Interviewer: The starting design is a 75-residue minibinder against a polyketide cyclase from Micrococcales.

Target sequence, possibly one domain of the protein: MTHDLSGSATVRWTTTASPERVWSVIEDGWTYAAWVVGASRVRSVDASWPAEGSDLHHSVGVWPLVRDDRTSVVEIDPSRMRIVLRARVRPFGTQLVEIEVARRTEGTMVTMREDASGGLAGLVPRPVRQVGLTARNREALHRLCLLAERETHVEEV

Starting binder: SIIITLKHLYVLYKIDQMQMQEVLDSFGRAAEEDAGLSPEEKEAKRHERLQKLFDKYMRRIFIVFAIYVYNLKNQ

How does the binder sit?

Designer: Every structure and outcome here is a computed prediction, and none comes from an assay. The binder uses two helices. On the first, Met20, Leu24 and Phe27 gather around target Leu147, while Asp16 and Asp25 form salt bridges with target Arg143 and Arg150. On the second, Arg46 pairs with target Asp28 and Glu151, His47 meets target Trp30, Phe54 covers target Ala33 and Ala34, and Phe62 and Phe65 lie against target Trp63. This design is the reference until a variant outranks it.

Interviewer: What does His47→Phe do in the first round?

Designer: It is predicted to impair binding severely. Histidine rests against target Trp30, but with phenylalanine the binder has no reliable placement. An aromatic ring alone seems insufficient, so histidine's polarity or smaller size may matter.

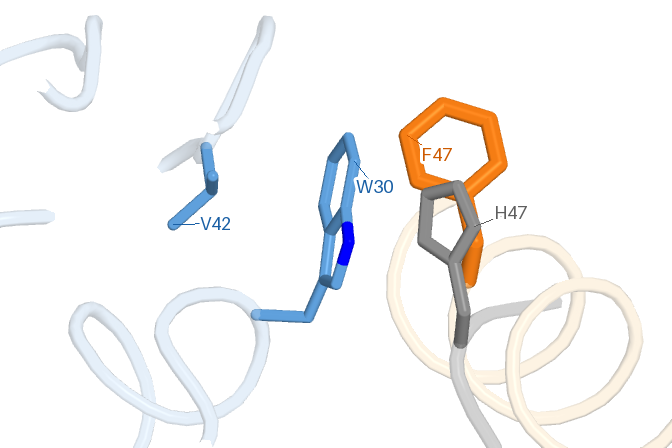
His47→Phe beside target Trp30 and Val42, with the old side chain gray, the new one orange and target residues blue. These views use one predicted model apiece and draw its polar contacts as dashes; the description keeps to bonds found in a majority of the models.

Interviewer: And Asp16→Leu + Phe27→Lys + Phe65→Asp?

Designer: Predicted binding is much weaker, and the pose is uncertain. Leucine cannot pair with target Arg143, and charges replace the rings that cover target Leu147 and Trp63. Any of these could be responsible.

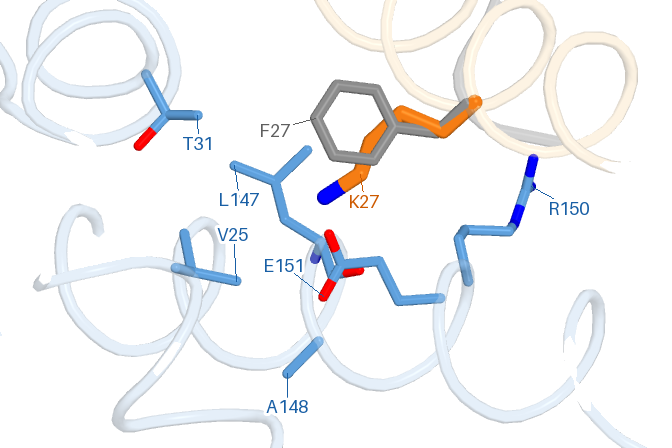
Phe27→Lys near target Leu147, Arg150 and Glu151, with the variant laid onto the reference's pose.

Interviewer: What about Phe65→His + Tyr68→Phe + Lys73→Arg?

Designer: Predicted binding is essentially unchanged, so the reference stays. His65 keeps the contact with target Trp63 and Pro64, suggesting that another flat ring can serve. Positions 68 and 73 make no lasting contact before or after.

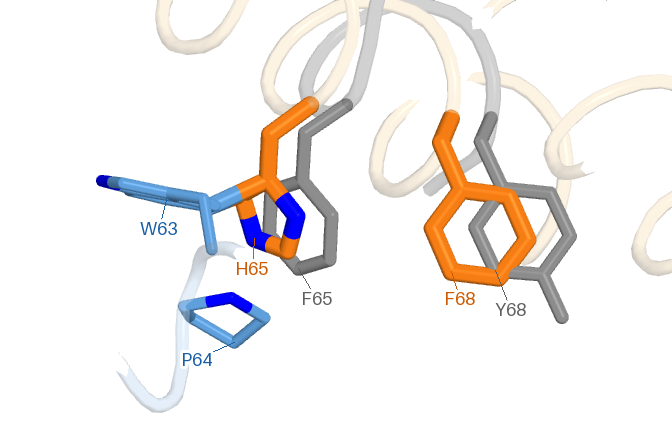
Phe65→His and Tyr68→Phe, with target Trp63 and Pro64.

Interviewer: How does Asp16→Tyr fare?

Designer: The modelled interaction gets far weaker, with no dependable pose. This mutation stands alone, which points to the salt bridge with target Arg143 as important, though tyrosine's bulk may also interfere.

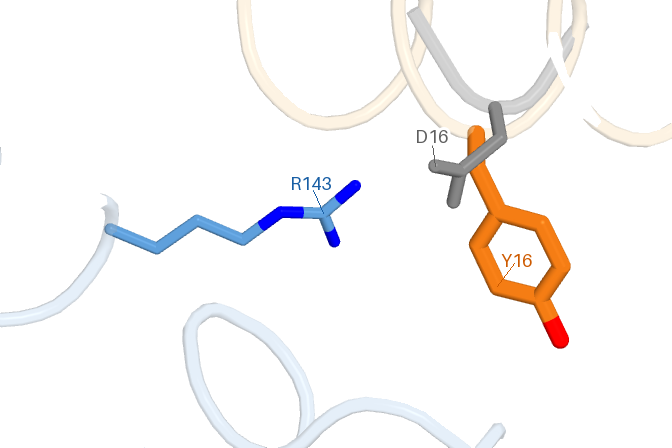
Asp16→Tyr beside target Arg143.

Interviewer: And Asp16→Trp + His47→Met + Met58→Leu?

Designer: That variant is predicted to bind far worse and cannot be placed with confidence. It again removes the acid facing target Arg143 and the histidine on target Trp30. Met58 only grazes the target, and its share cannot be separated.

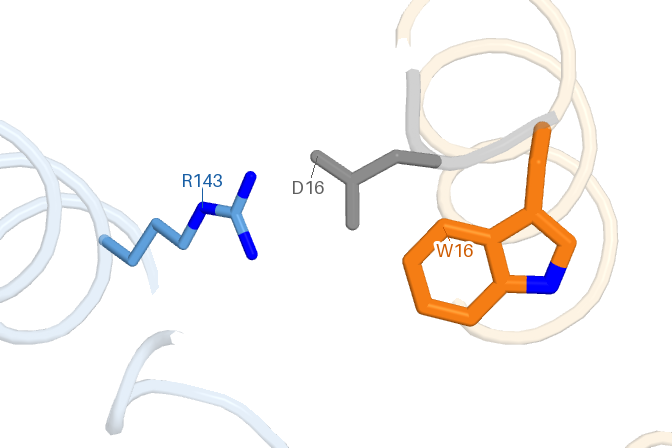
Asp16→Trp near target Arg143, with the variant superimposed on the reference's pose.

Interviewer: What happens with Val23→Trp, on the first helix?

Designer: The predicted effect is strongly negative. Valine just brushes target Ala34 and Leu147, and tryptophan leaves no convincing pose. Light contact need not mean there is room for a large ring.

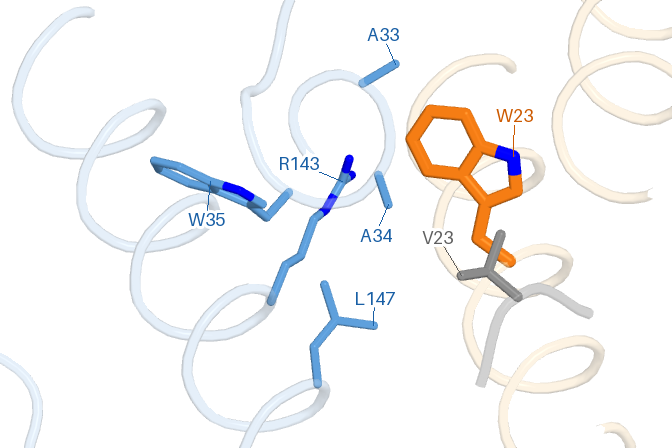
Val23→Trp among target Ala33, Ala34, Trp35, Arg143 and Leu147.

Interviewer: And Phe27→Met?

Designer: Predicted binding is weaker. Methionine still meets target Leu147 and Glu151 and adds Arg150, but binder Asp25 loses its salt bridge to that arginine. The rigid ring may hold this region in place better than a flexible chain.

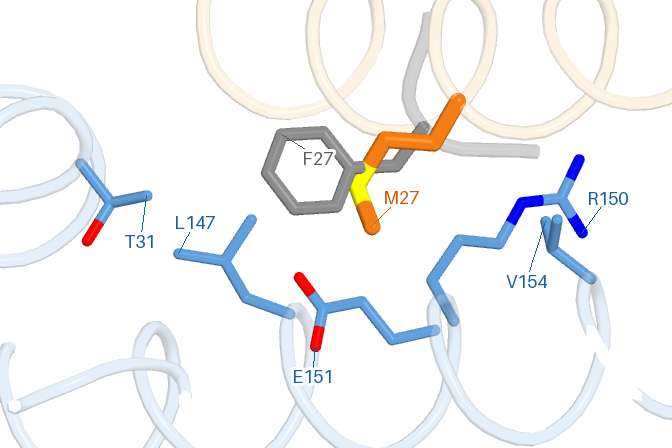
Phe27→Met with target Leu147, Arg150 and Glu151.

Interviewer: What about Val23→Leu?

Designer: It is predicted to impair binding greatly, leaving the pose unresolved. Leucine is only one carbon larger than valine. Together with tryptophan, it suggests that space near target Ala34 and Leu147 is tight.

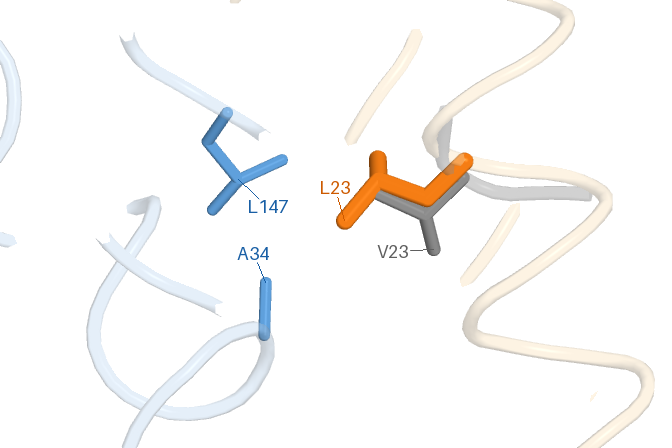
Val23→Leu beside target Ala34 and Leu147.

Interviewer: How does the round with Leu24→Trp + Phe27→Asn + Gln51→Tyr go?

Designer: The modelled interaction gets much weaker, and no trustworthy pose emerges. In the reference, Leu24 and Phe27 cover target Leu147, while Gln51 hydrogen-bonds to the backbone of target Val42. Added bulk, lost hydrophobic contact or a lost hydrogen bond could each contribute.

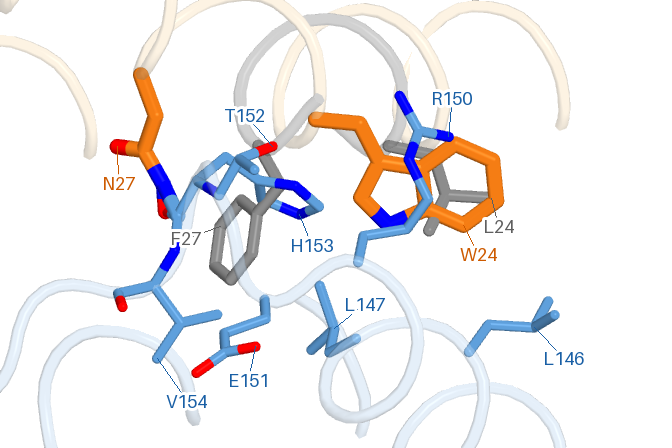
Leu24→Trp and Phe27→Asn near target Leu146, Leu147, Arg150 and Glu151.

Interviewer: And Met20→Leu + Phe27→Asn + Phe54→Trp?

Designer: Predicted binding is far weaker, with no settled placement. Met20 and Phe27 both lean on target Leu147 in the reference, and tryptophan may be too large for Phe54's seat on target Ala33 and Ala34. No single cause is isolated.

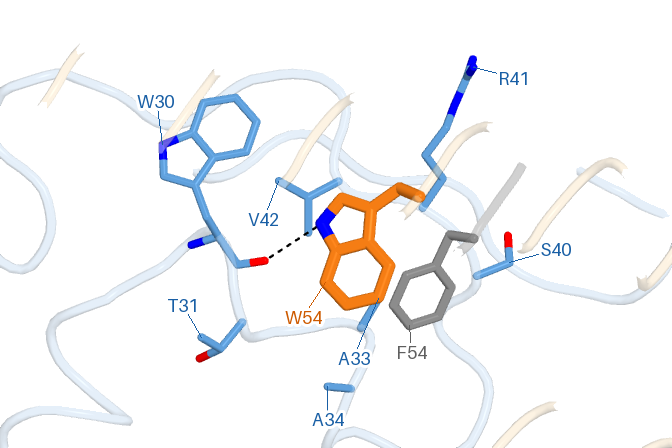
Phe54→Trp near target Ala33, Ala34, Ser40 and Arg41.

Interviewer: What does Arg46→Asn do?

Designer: Its predicted effect is negative. Arginine forms salt bridges with target Asp28 and Glu151, whereas the short, neutral asparagine merely skims target Thr152. This acidic patch appears to need both reach and positive charge.

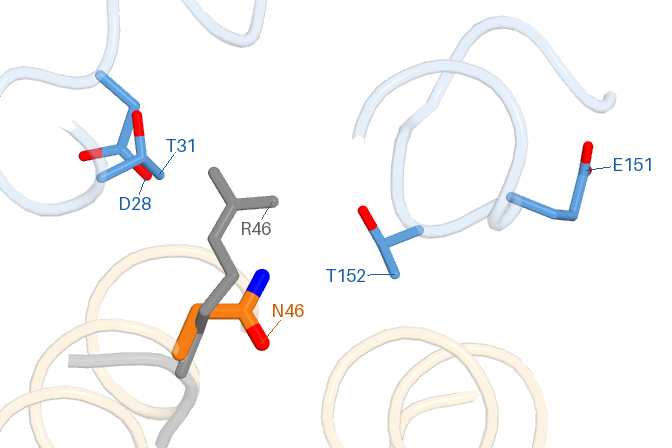
Arg46→Asn with target Asp28, Thr31, Glu151 and Thr152.

Interviewer: And Ile61→Gln, on the second helix?

Designer: It is predicted to improve binding. Isoleucine has no stable contact, while glutamine lies against target Val62 and hydrogen-bonds to the backbone of target Trp63. Its amide plausibly satisfies a polar group that a hydrocarbon cannot. This variant becomes the reference.

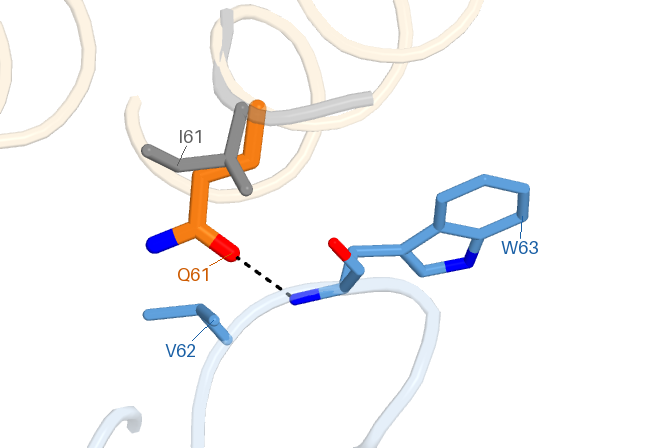
Ile61→Gln beside target Val62 and Trp63.

Interviewer: With Gln61 in place, what about Phe65→Ile?

Designer: The design is predicted to bind worse. Isoleucine contacts target Val62 instead of Trp63 and Pro64, and binder Gln61 loses its hydrogen bond. Given the earlier tolerance of histidine, a flat ring seems to suit this spot better than a branched chain.

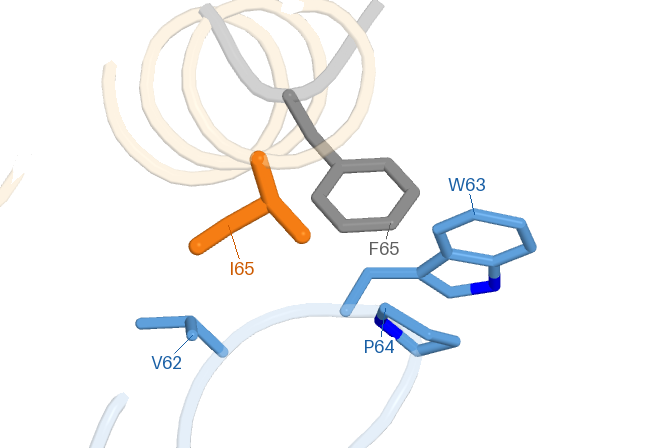
Phe65→Ile with target Val62, Trp63 and Pro64.

Interviewer: And Gln17→Glu + Gln21→Tyr + Asp55→Tyr?

Designer: The modelled interaction gets far weaker. Both glutamines touch the target only lightly. Glu17 now sits near target Glu139, where repulsion is likely, Tyr21 hardly reaches target Leu146, and Tyr55 gives up the salt bridge to target Arg41. Binder Arg46 also loses target Glu151, so the cost may be shared.

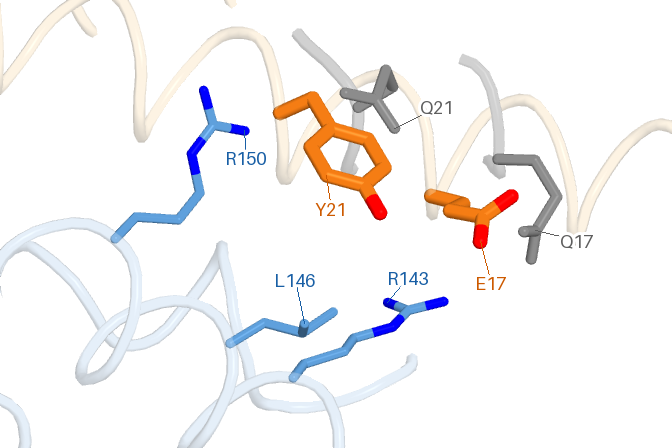
Gln17→Glu and Gln21→Tyr near target Arg143, Leu146 and Arg150.

Interviewer: What happens with Tyr57→Arg?

Designer: Predicted binding is stronger. Tyrosine only grazes target Ser40, while arginine hydrogen-bonds to the backbone of target Ala39 and Ser40. That apparently outweighs the nearby positive charge of target Arg143 and the loss of binder Asp55's salt bridge. Arg57 joins Gln61 in the reference.

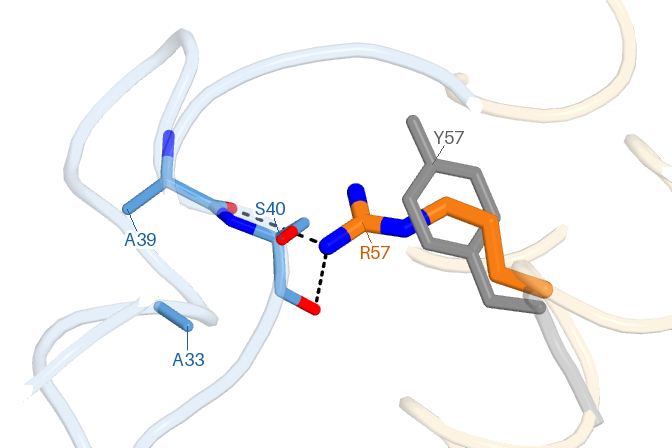
Tyr57→Arg with target Ala33, Ala39 and Ser40.

Interviewer: And Phe27→Met + Phe54→Ile + Arg57→Met?

Designer: Together they are predicted to impair binding sharply. Met57 has none of arginine's hydrogen bonds, Ile54 loses target Ala34, and Met27, already unfavorable alone, loses target Glu151. Binder Asp55 regains its salt bridge, which evidently does not compensate.

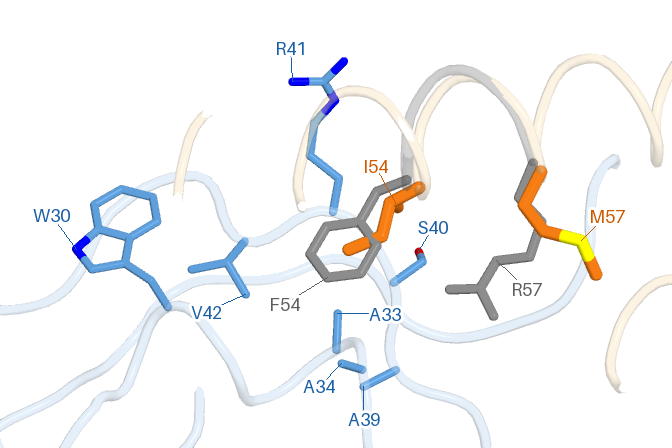
Phe54→Ile and Arg57→Met near target Ala33, Ala34, Ala39 and Ser40.

Interviewer: How about Phe54→Thr + Met58→Val + Gln61→Met?

Designer: The predicted effect is heavily negative. Thr54 keeps target Arg41 but loses Ala33 and Ala34, Val58 no longer rests on target Trp63, and Met61 lacks glutamine's hydrogen bond. Shorter side chains and the missing amide may both count.

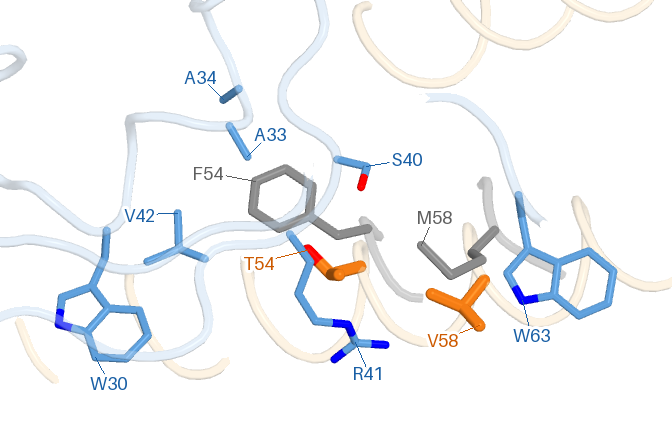
Phe54→Thr and Met58→Val with target Ala33, Ala34, Arg41 and Trp63.

Interviewer: And Gln19→Phe + Phe54→Tyr + Phe62→Met?

Designer: The modelled interaction gets stronger, and all three enter the reference. Tyr54 keeps the ring contacts and adds hydrogen bonds to the backbone of target Trp30, Ala33 and Ala34. Phe19 settles on target Ala34, whereas glutamine only brushes Ala33. Met62 preserves the contact with target Trp63. The new hydroxyl is an appealing explanation, but no variant isolates it.

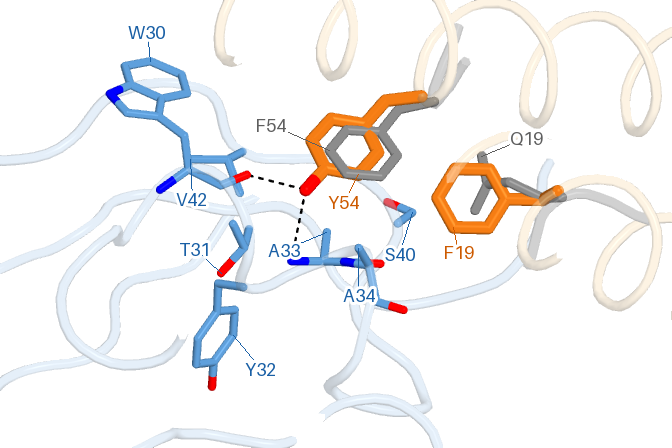
Phe54→Tyr and Gln19→Phe near target Trp30, Ala33, Ala34 and Val42.

Interviewer: Which design ranks highest overall?

Designer: The one carrying Gln19→Phe + Phe54→Tyr + Tyr57→Arg + Ile61→Gln + Phe62→Met. It is predicted to bind far better than the start, with a confidently modelled interface.

Its sequence: SIIITLKHLYVLYKIDQMFMQEVLDSFGRAAEEDAGLSPEEKEAKRHERLQKLYDKRMRRQMIVFAIYVYNLKNQ

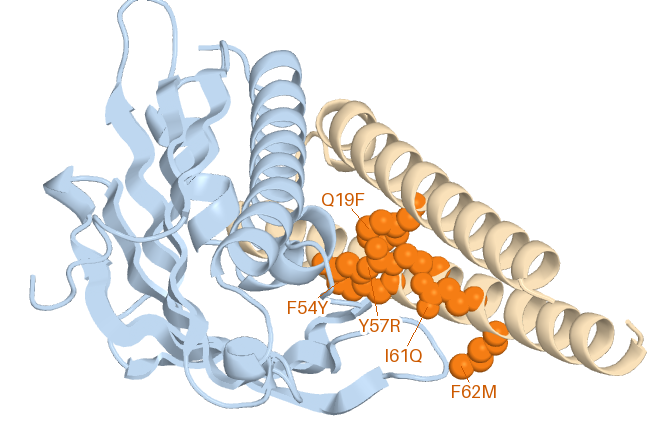
The whole final complex, with the target pale blue, the binder pale orange and side chains that differ from the start as orange spheres.

Interviewer: What does this target want from a binder?

Designer: The predictions favor side chains that hydrogen-bond to the target's exposed backbone: glutamine at binder position 61, arginine at 57 and probably tyrosine at 54. They also favor keeping Asp16 opposite target Arg143, Arg46 opposite target Asp28 and Glu151, and His47 on target Trp30.

Around those polar contacts, the preferred design covers target Leu147 with hydrophobic residues at 20, 24 and 27, with phenylalanine preferred at 27, and sets a flat ring at 65 against target Trp63 and Pro64. The predictions argue against enlarging binder Val23 or making position 46 short and neutral. Less certainly, since those mutations come in groups, they discourage shrinking positions 54 and 58 or placing an acid near target Glu139.